Biochemist: Which surface does this nanobody cover on the CsbD-like domain-containing protein from Sandaracinus amylolyticus?

Target: MTWDDIAARWRQLKGQVKTEFGKLDDDTFDAIGGDRERLVAALEEKYGYPKEHAVQRVDSWVSRLDLRSRPASATATT

Starting nanobody: QVQLQESGGGLVQTGGSLRLSCKASGRAFEDFAMAWSRQAPGKQREFVASIILFDDRTYYSGSVKGRFTVSRDNAKETVYLQMNDLKPEDSAVYYCAADESYIDPENIDAYEYWGRGTQVTVSS

Predicted structure:
């Protein structure tokens, strides 16, 4: 998924975001609005991560979103 | 979600050594702060040691500093507690804990995931 895709689907992704980043409250979720840099900043604040680690954690999550949005039957057929 | 399994407990003589292991499974290992705590009968759980897996920052309680060392093996997704110069007052159930936040690494109450514990008994 691109970050444009994530931003467009942000409210639909709330369950997955809260599962992945359980320390984010609803106000923080709303303020992020699907913006990558705001999610990175939220991890720095709520998790105490150095920026490098926050970036790695966000990028890892986006990579796993591609795997989750592709059930065993694959999204390549779209 | 994370599951934690401690091992390596047992009976050891005063002055002896023991190494505890905590295997983590479920999520990316290096995201965690991991801690050891202990609880003796009739006492509250107390912080023993912790490590931030991203950058290896370590923290120790005053009662174990200089005798215990926390370390890790990323390939095995395992944290260790090397316990040297053991004393009868070190006898307790030792618990492994993990949390995704680095904010309060010495506060046992901040840790979300807990193992079942392993008994350490130090004889006279």
């Amino acid at each position: 998924m691109t970050w444009d895709d994530i931003a467009a689907r942000w409210r639909q992704l709330k369950g997955q975001v809260k599962t992945e980043f359980g320390k984010l409250d609803d106000d923080t979720f709303d303020a992020i609005g699907g913006d990558r840099e705001r999610l990175v900043a939220a991890l720095e604040e709520k998790y105490g991560y150095p920026k490098e680690h926050a970036v790695q954690r966000v990028d890892s999550w986006v990579s796993r979103l591609d795997l989750r949005s592709r059930p065993a039957s694959a999204t390549a057929t779209t | 979600q994370v599951q934690l399994q401690e091992s390596g407990g047992g009976l050891v003589q005063t002055g002896g050594s023991l190494r505890l292991s905590c295997k983590a499974s479920g999520r990316a290992f290096e995201d965690f702060a991991m801690a050891w705590s202990r609880q003796a009968p009739g006492k509250q759980r107390e912080f023993v040691a912790s490590i931030i897996l991203f950058d290896d920052r370590t923290y120790y309680s005053g009662s174990v500093k200089g005798r215990f060392t926390v370390s890790r093996d990323n390939a095995k997704e395992t944290v260790y507690l090397q316990m040297n110069d053991l004393k009868p007052e070190d006898s307790a159930v030792y618990y492994c804990a993990a949390d995704e936040s680095y904010i309060d690494p010495e506060n046992i109450d901040a840790y979300e995931y807990w193992g079942r514990g392993t008994q350490v008994t130090v004889s006279s």

Structural biologist: It covers the target loop G48, Y49 and P50, the flanking helical residues K46, Y47, H53 and R57, and a charged patch at E20 and K23. Numbering is sequential along each chain, with no antibody scheme. All structures and outcomes here are computed, so they are plausible but untested by experiment.

Biochemist: What does D31->L/E100->T do to the nanobody?

Structural biologist: It comes out far behind the start in the prediction. Binder D31 in CDR1 and E100 in CDR3 both form salt bridges with target R57. Neither replacement is charged, which may explain why the model cannot place this design reliably.

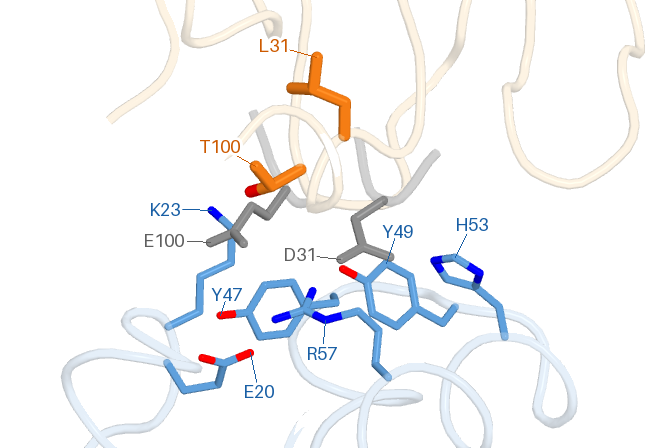
D31->L/E100->T near target Y47, Y49, H53 and R57, with old side chains gray, new ones orange and target residues blue. Each close-up shows one of several predicted models, with close polar atoms joined by dashes; only those that persist from model to model count as bonds in the text.

Biochemist: And D31->T/D99->N?

Structural biologist: Also far behind the start, with no dependable binding position. The pair removes the acids facing target R57 and K23, so lost charge pairing is a likely cause.

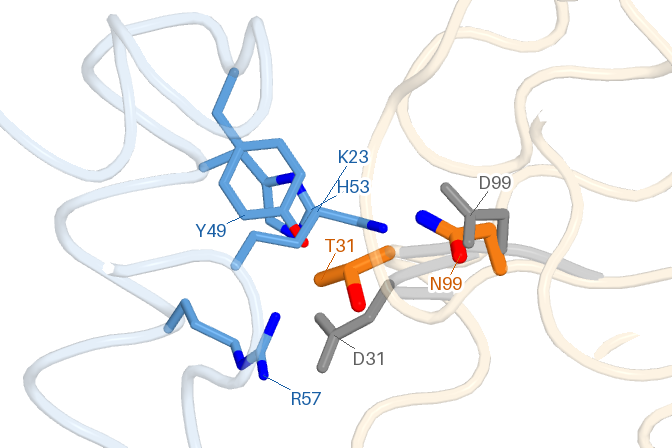
D31->T/D99->N overlaid on the earlier pose, near target K23, H53 and R57.

Biochemist: What about S101->T/I103->G in CDR3?

Structural biologist: That design comes out behind, and its placement is uncertain. Binder S101 rests against target K23, and I103 against K46, Y47 and G48. Glycine gives up that side chain and may loosen the loop, while threonine adds a branch.

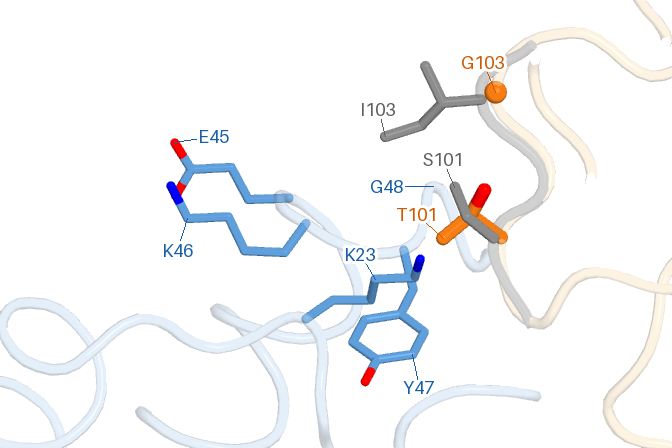
S101->T/I103->G beside target K23, K46, Y47 and G48.

Biochemist: How does F54->W/S101->F fare?

Structural biologist: The prediction puts it far behind the start. Binder F54 in CDR2 lies against target P50, E52 and H53. Enlarging it and the small S101 could crowd the interface, though no trustworthy structure shows this.

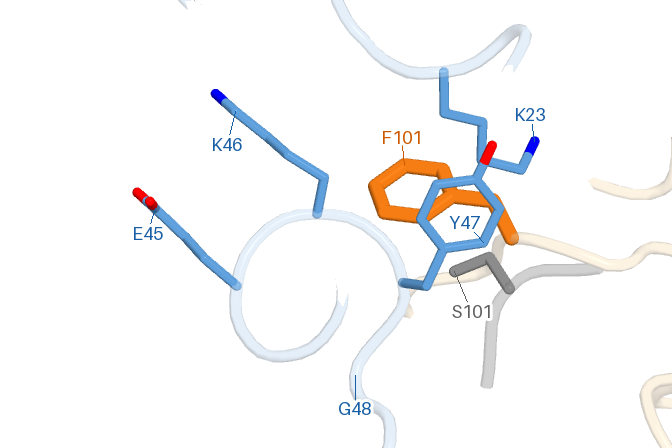
S101->F overlaid on the earlier pose, near target K23, K46 and Y47.

Biochemist: And E100->Q/Y102->D?

Structural biologist: Far behind, without a settled pose. Glutamine lacks the charge that pairs E100 with target R57. Aspartate removes the Y102 ring, which covers target G48, Y49, P50 and H53. Either loss could matter.

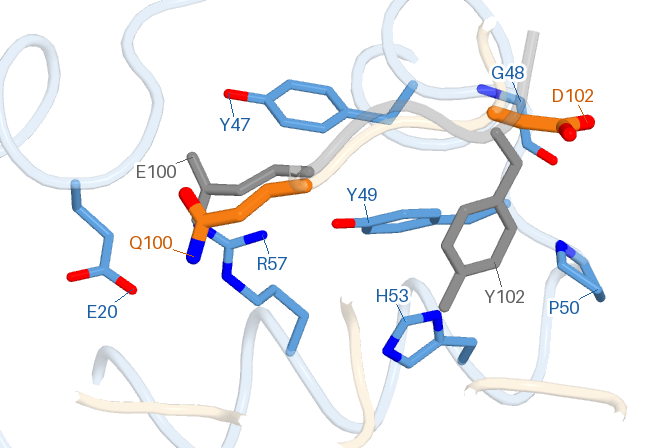
E100->Q/Y102->D overlaid on the earlier pose, near target Y49, P50, H53 and R57.

Biochemist: What happens with Y102->I/D104->N?

Structural biologist: It comes out ahead in the prediction and becomes the working design. Binder I102 keeps the backbone-to-backbone hydrogen bond with target Y47 and the packing against G48 and Y49, but gives up P50 and H53, so the tyrosine ring appears dispensable. Target Y49 gains a backbone hydrogen bond with binder D31 and contact with F54, which leaves target E52. Position 104 has no lasting contact before or after, and neither substitution can be credited alone.

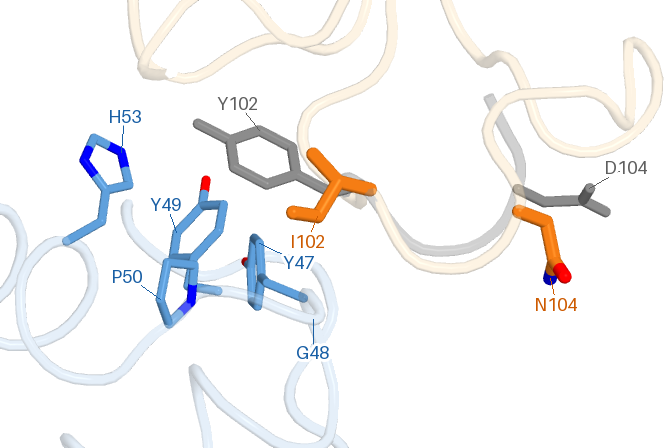
Y102->I/D104->N with target Y47, G48, Y49, P50 and H53.

Biochemist: From there, what does D31->H/F54->T do?

Structural biologist: It falls far behind the working design and has no reliable placement. Binder D31 bonds with target Y49, H53 and R57, while F54 covers Y49, P50 and H53. Histidine may fit that polar site poorly, and threonine offers much less surface than a phenyl ring.

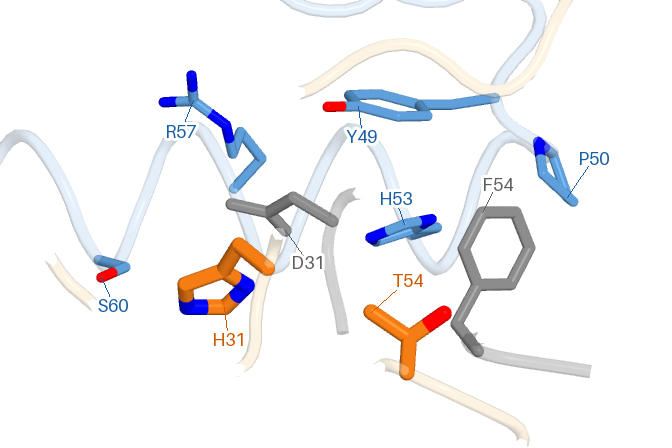
D31->H/F54->T near target Y49, P50, H53 and R57.

Biochemist: And A28->P/D31->N in CDR1?

Structural biologist: This comes out far ahead in the prediction, and both substitutions join the working design. Binder N31 keeps the hydrogen bonds to target Y49 and H53, and leans against R57 without a salt bridge. P28 just grazes target R64, where alanine had no steady contact, and binder R27 gains hydrogen bonds to the backbone of target T19 and E20. Proline may stiffen the loop while asparagine preserves aspartate's shape, but their contributions cannot be separated.

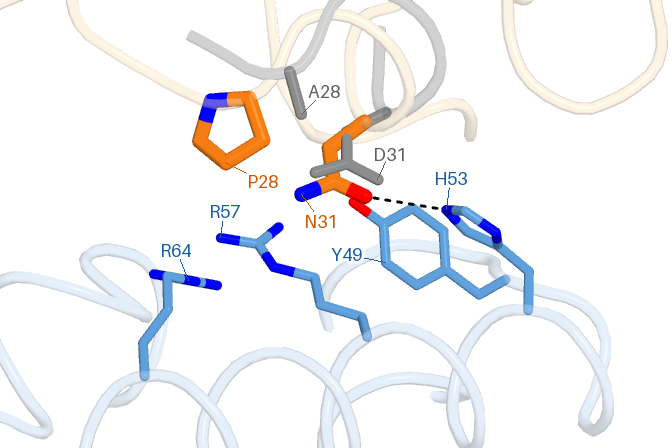
A28->P/D31->N with target Y49, H53, R57 and R64.

Biochemist: How about R27->H/S101->D?

Structural biologist: Far behind the working design, with its position unresolved. Histidine probably cannot reach the target backbone as R27 does. Binder S101 now touches target Y47 as well as K23, and a charge may be unwelcome against that ring.

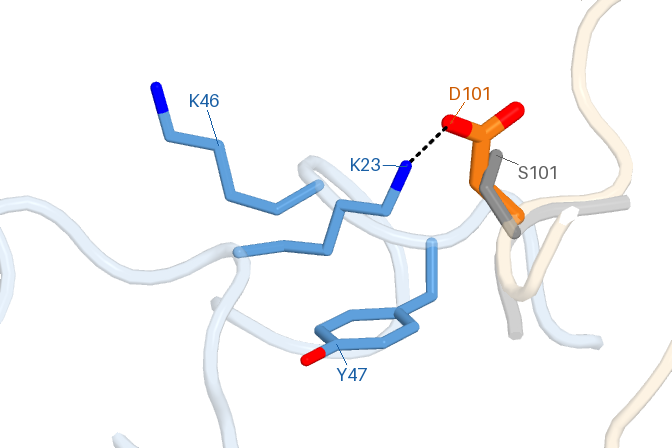
S101->D beside target K23, K46 and Y47.

Biochemist: What comes of D99->N/E112->R?

Structural biologist: It lands far behind in the prediction. In the working design, both CDR3 acids form salt bridges with target K23. Neutralizing one and reversing the other plausibly turns attraction into repulsion, and no convincing complex emerges.

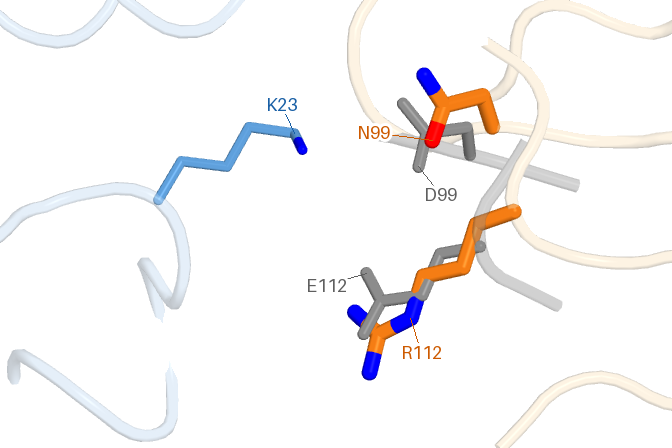
D99->N/E112->R around target K23.

Biochemist: And R27->Y/F54->Q?

Structural biologist: Again far behind, with uncertain placement. Tyrosine cannot reproduce arginine's several hydrogen-bond donors near target T19 and E20, and polar glutamine probably covers target Y49 and P50 less well than phenylalanine.

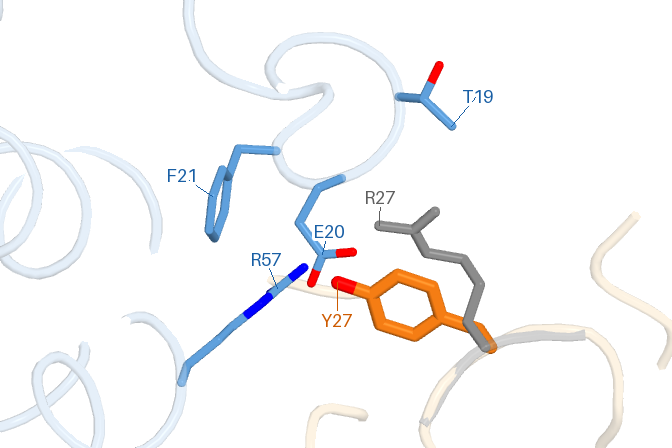
R27->Y overlaid on the earlier pose, near target T19, E20 and R57.

Biochemist: Where does E100->G/S101->A end up?

Structural biologist: Far behind, lacking a clear pose. Besides pairing with target R57, binder E100 lies against Y47 and makes a backbone hydrogen bond with Y49. Glycine removes its side chain, and alanine drops the neighboring hydroxyl, so CDR3 probably loses an anchor.

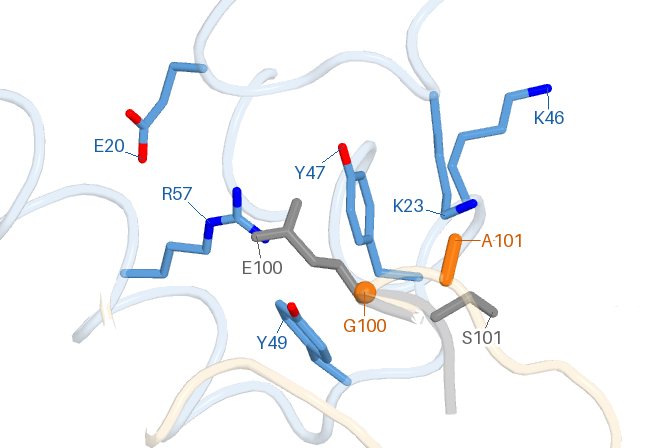
E100->G/S101->A overlaid on the earlier pose, near target K23, Y47, Y49 and R57.

Biochemist: What about R27->G/F54->W?

Structural biologist: The prediction leaves it far behind, with no secure placement. Glycine removes the arginine that reaches target T19 and E20, while tryptophan may be awkwardly large against Y49, P50 and H53.

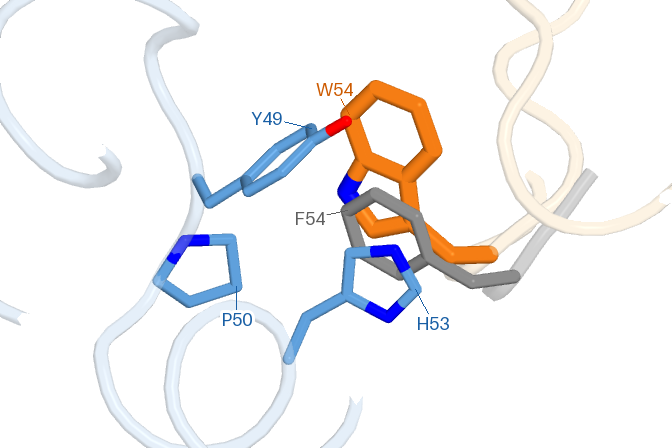
F54->W near target Y49, P50 and H53.

Biochemist: And F54->W/I103->M?

Structural biologist: That comes out behind. Binder W54 still touches target Y49 and H53 but loses P50, and M103 keeps target Y47 but loses G48. Binder I102 also loses target Y49. The new shapes seem to follow the target loop less closely.

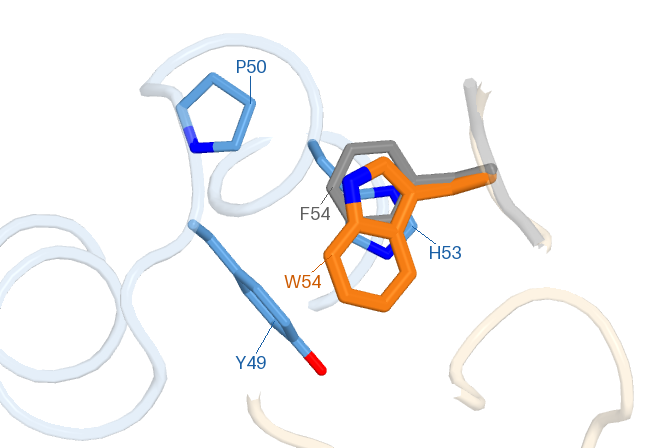
F54->W with target Y49, P50 and H53.

Biochemist: How does L53->T/I103->K do?

Structural biologist: It comes out ahead in the prediction and becomes the working design. Binder K103 keeps isoleucine's contacts with target Y47 and G48 and adds a hydrogen bond to the E45 backbone. Lysine plausibly suits this spot because its carbon chain can pack while its amine reaches a carbonyl. Binder E30 also gains a backbone hydrogen bond with target H53. Binder position 53 makes no steady contact either way, though threonine could contribute indirectly.

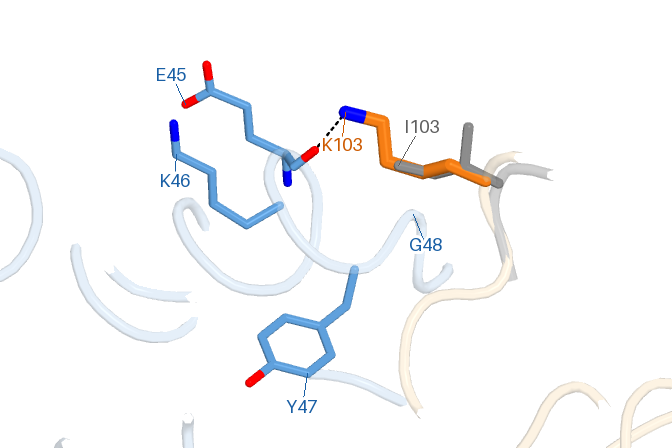
I103->K beside target E45, K46, Y47 and G48.

Biochemist: And F54->Y/D99->S?

Structural biologist: Far behind, so the working design stays. Binder Y54 keeps target P50 and H53 but loses Y49, and S99 only brushes target K23 where aspartate made a salt bridge. Binder S101 shifts from target Y47 to K23. Weaker charge pairing and reduced packing may both contribute.

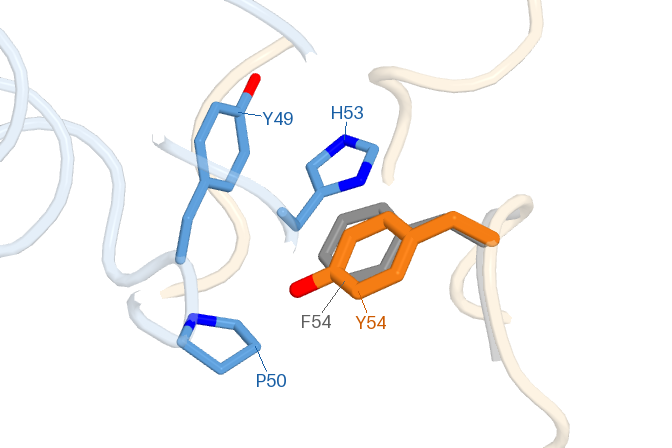
F54->Y near target Y49, P50 and H53.

Biochemist: Which design is best overall?

Structural biologist: The one carrying A28->P/D31->N/L53->T/Y102->I/I103->K/D104->N. It comes out far ahead of the start in the prediction, with a confidently modelled interface.

Final nanobody: QVQLQESGGGLVQTGGSLRLSCKASGRPFENFAMAWSRQAPGKQREFVASIITFDDRTYYSGSVKGRFTVSRDNAKETVYLQMNDLKPEDSAVYYCAADESIKNPENIDAYEYWGRGTQVTVSS

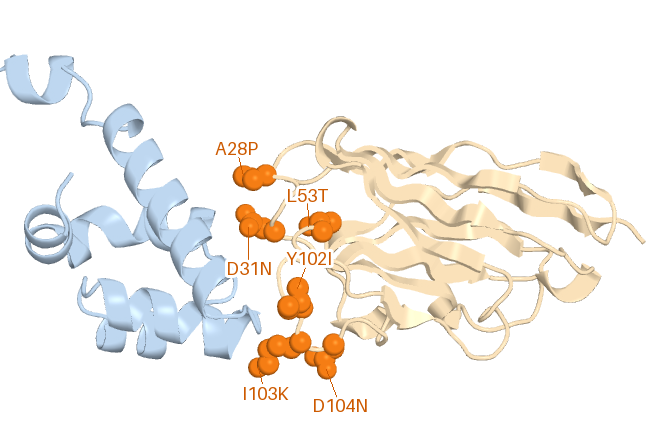
The final complex, with the target pale blue, the binder pale orange and side chains that differ from the start as orange spheres.

Biochemist: So what does this target want from a binder?

Structural biologist: The predictions favor a close fit around target Y47 through H53, flanked by charge pairs. In CDR3, that means acids at 99 and 112 for target K23, glutamate at 100 for R57, and a small serine at 101. Isoleucine at 102 and lysine at 103 combine packing with hydrogen bonds to the target backbone. In CDR2, they favor phenylalanine at 54 against target Y49, P50 and H53. In CDR1, they favor arginine at 27 reaching the backbone of target T19 and E20, and proline at 28 together with asparagine at 31, which bonds to target Y49 and H53.

They disfavor designs that remove those CDR3 acids, replace R27 or F54, even with another aromatic, or put leucine, threonine or histidine at 31. Because the substitutions come in pairs, each single-position preference remains an inference.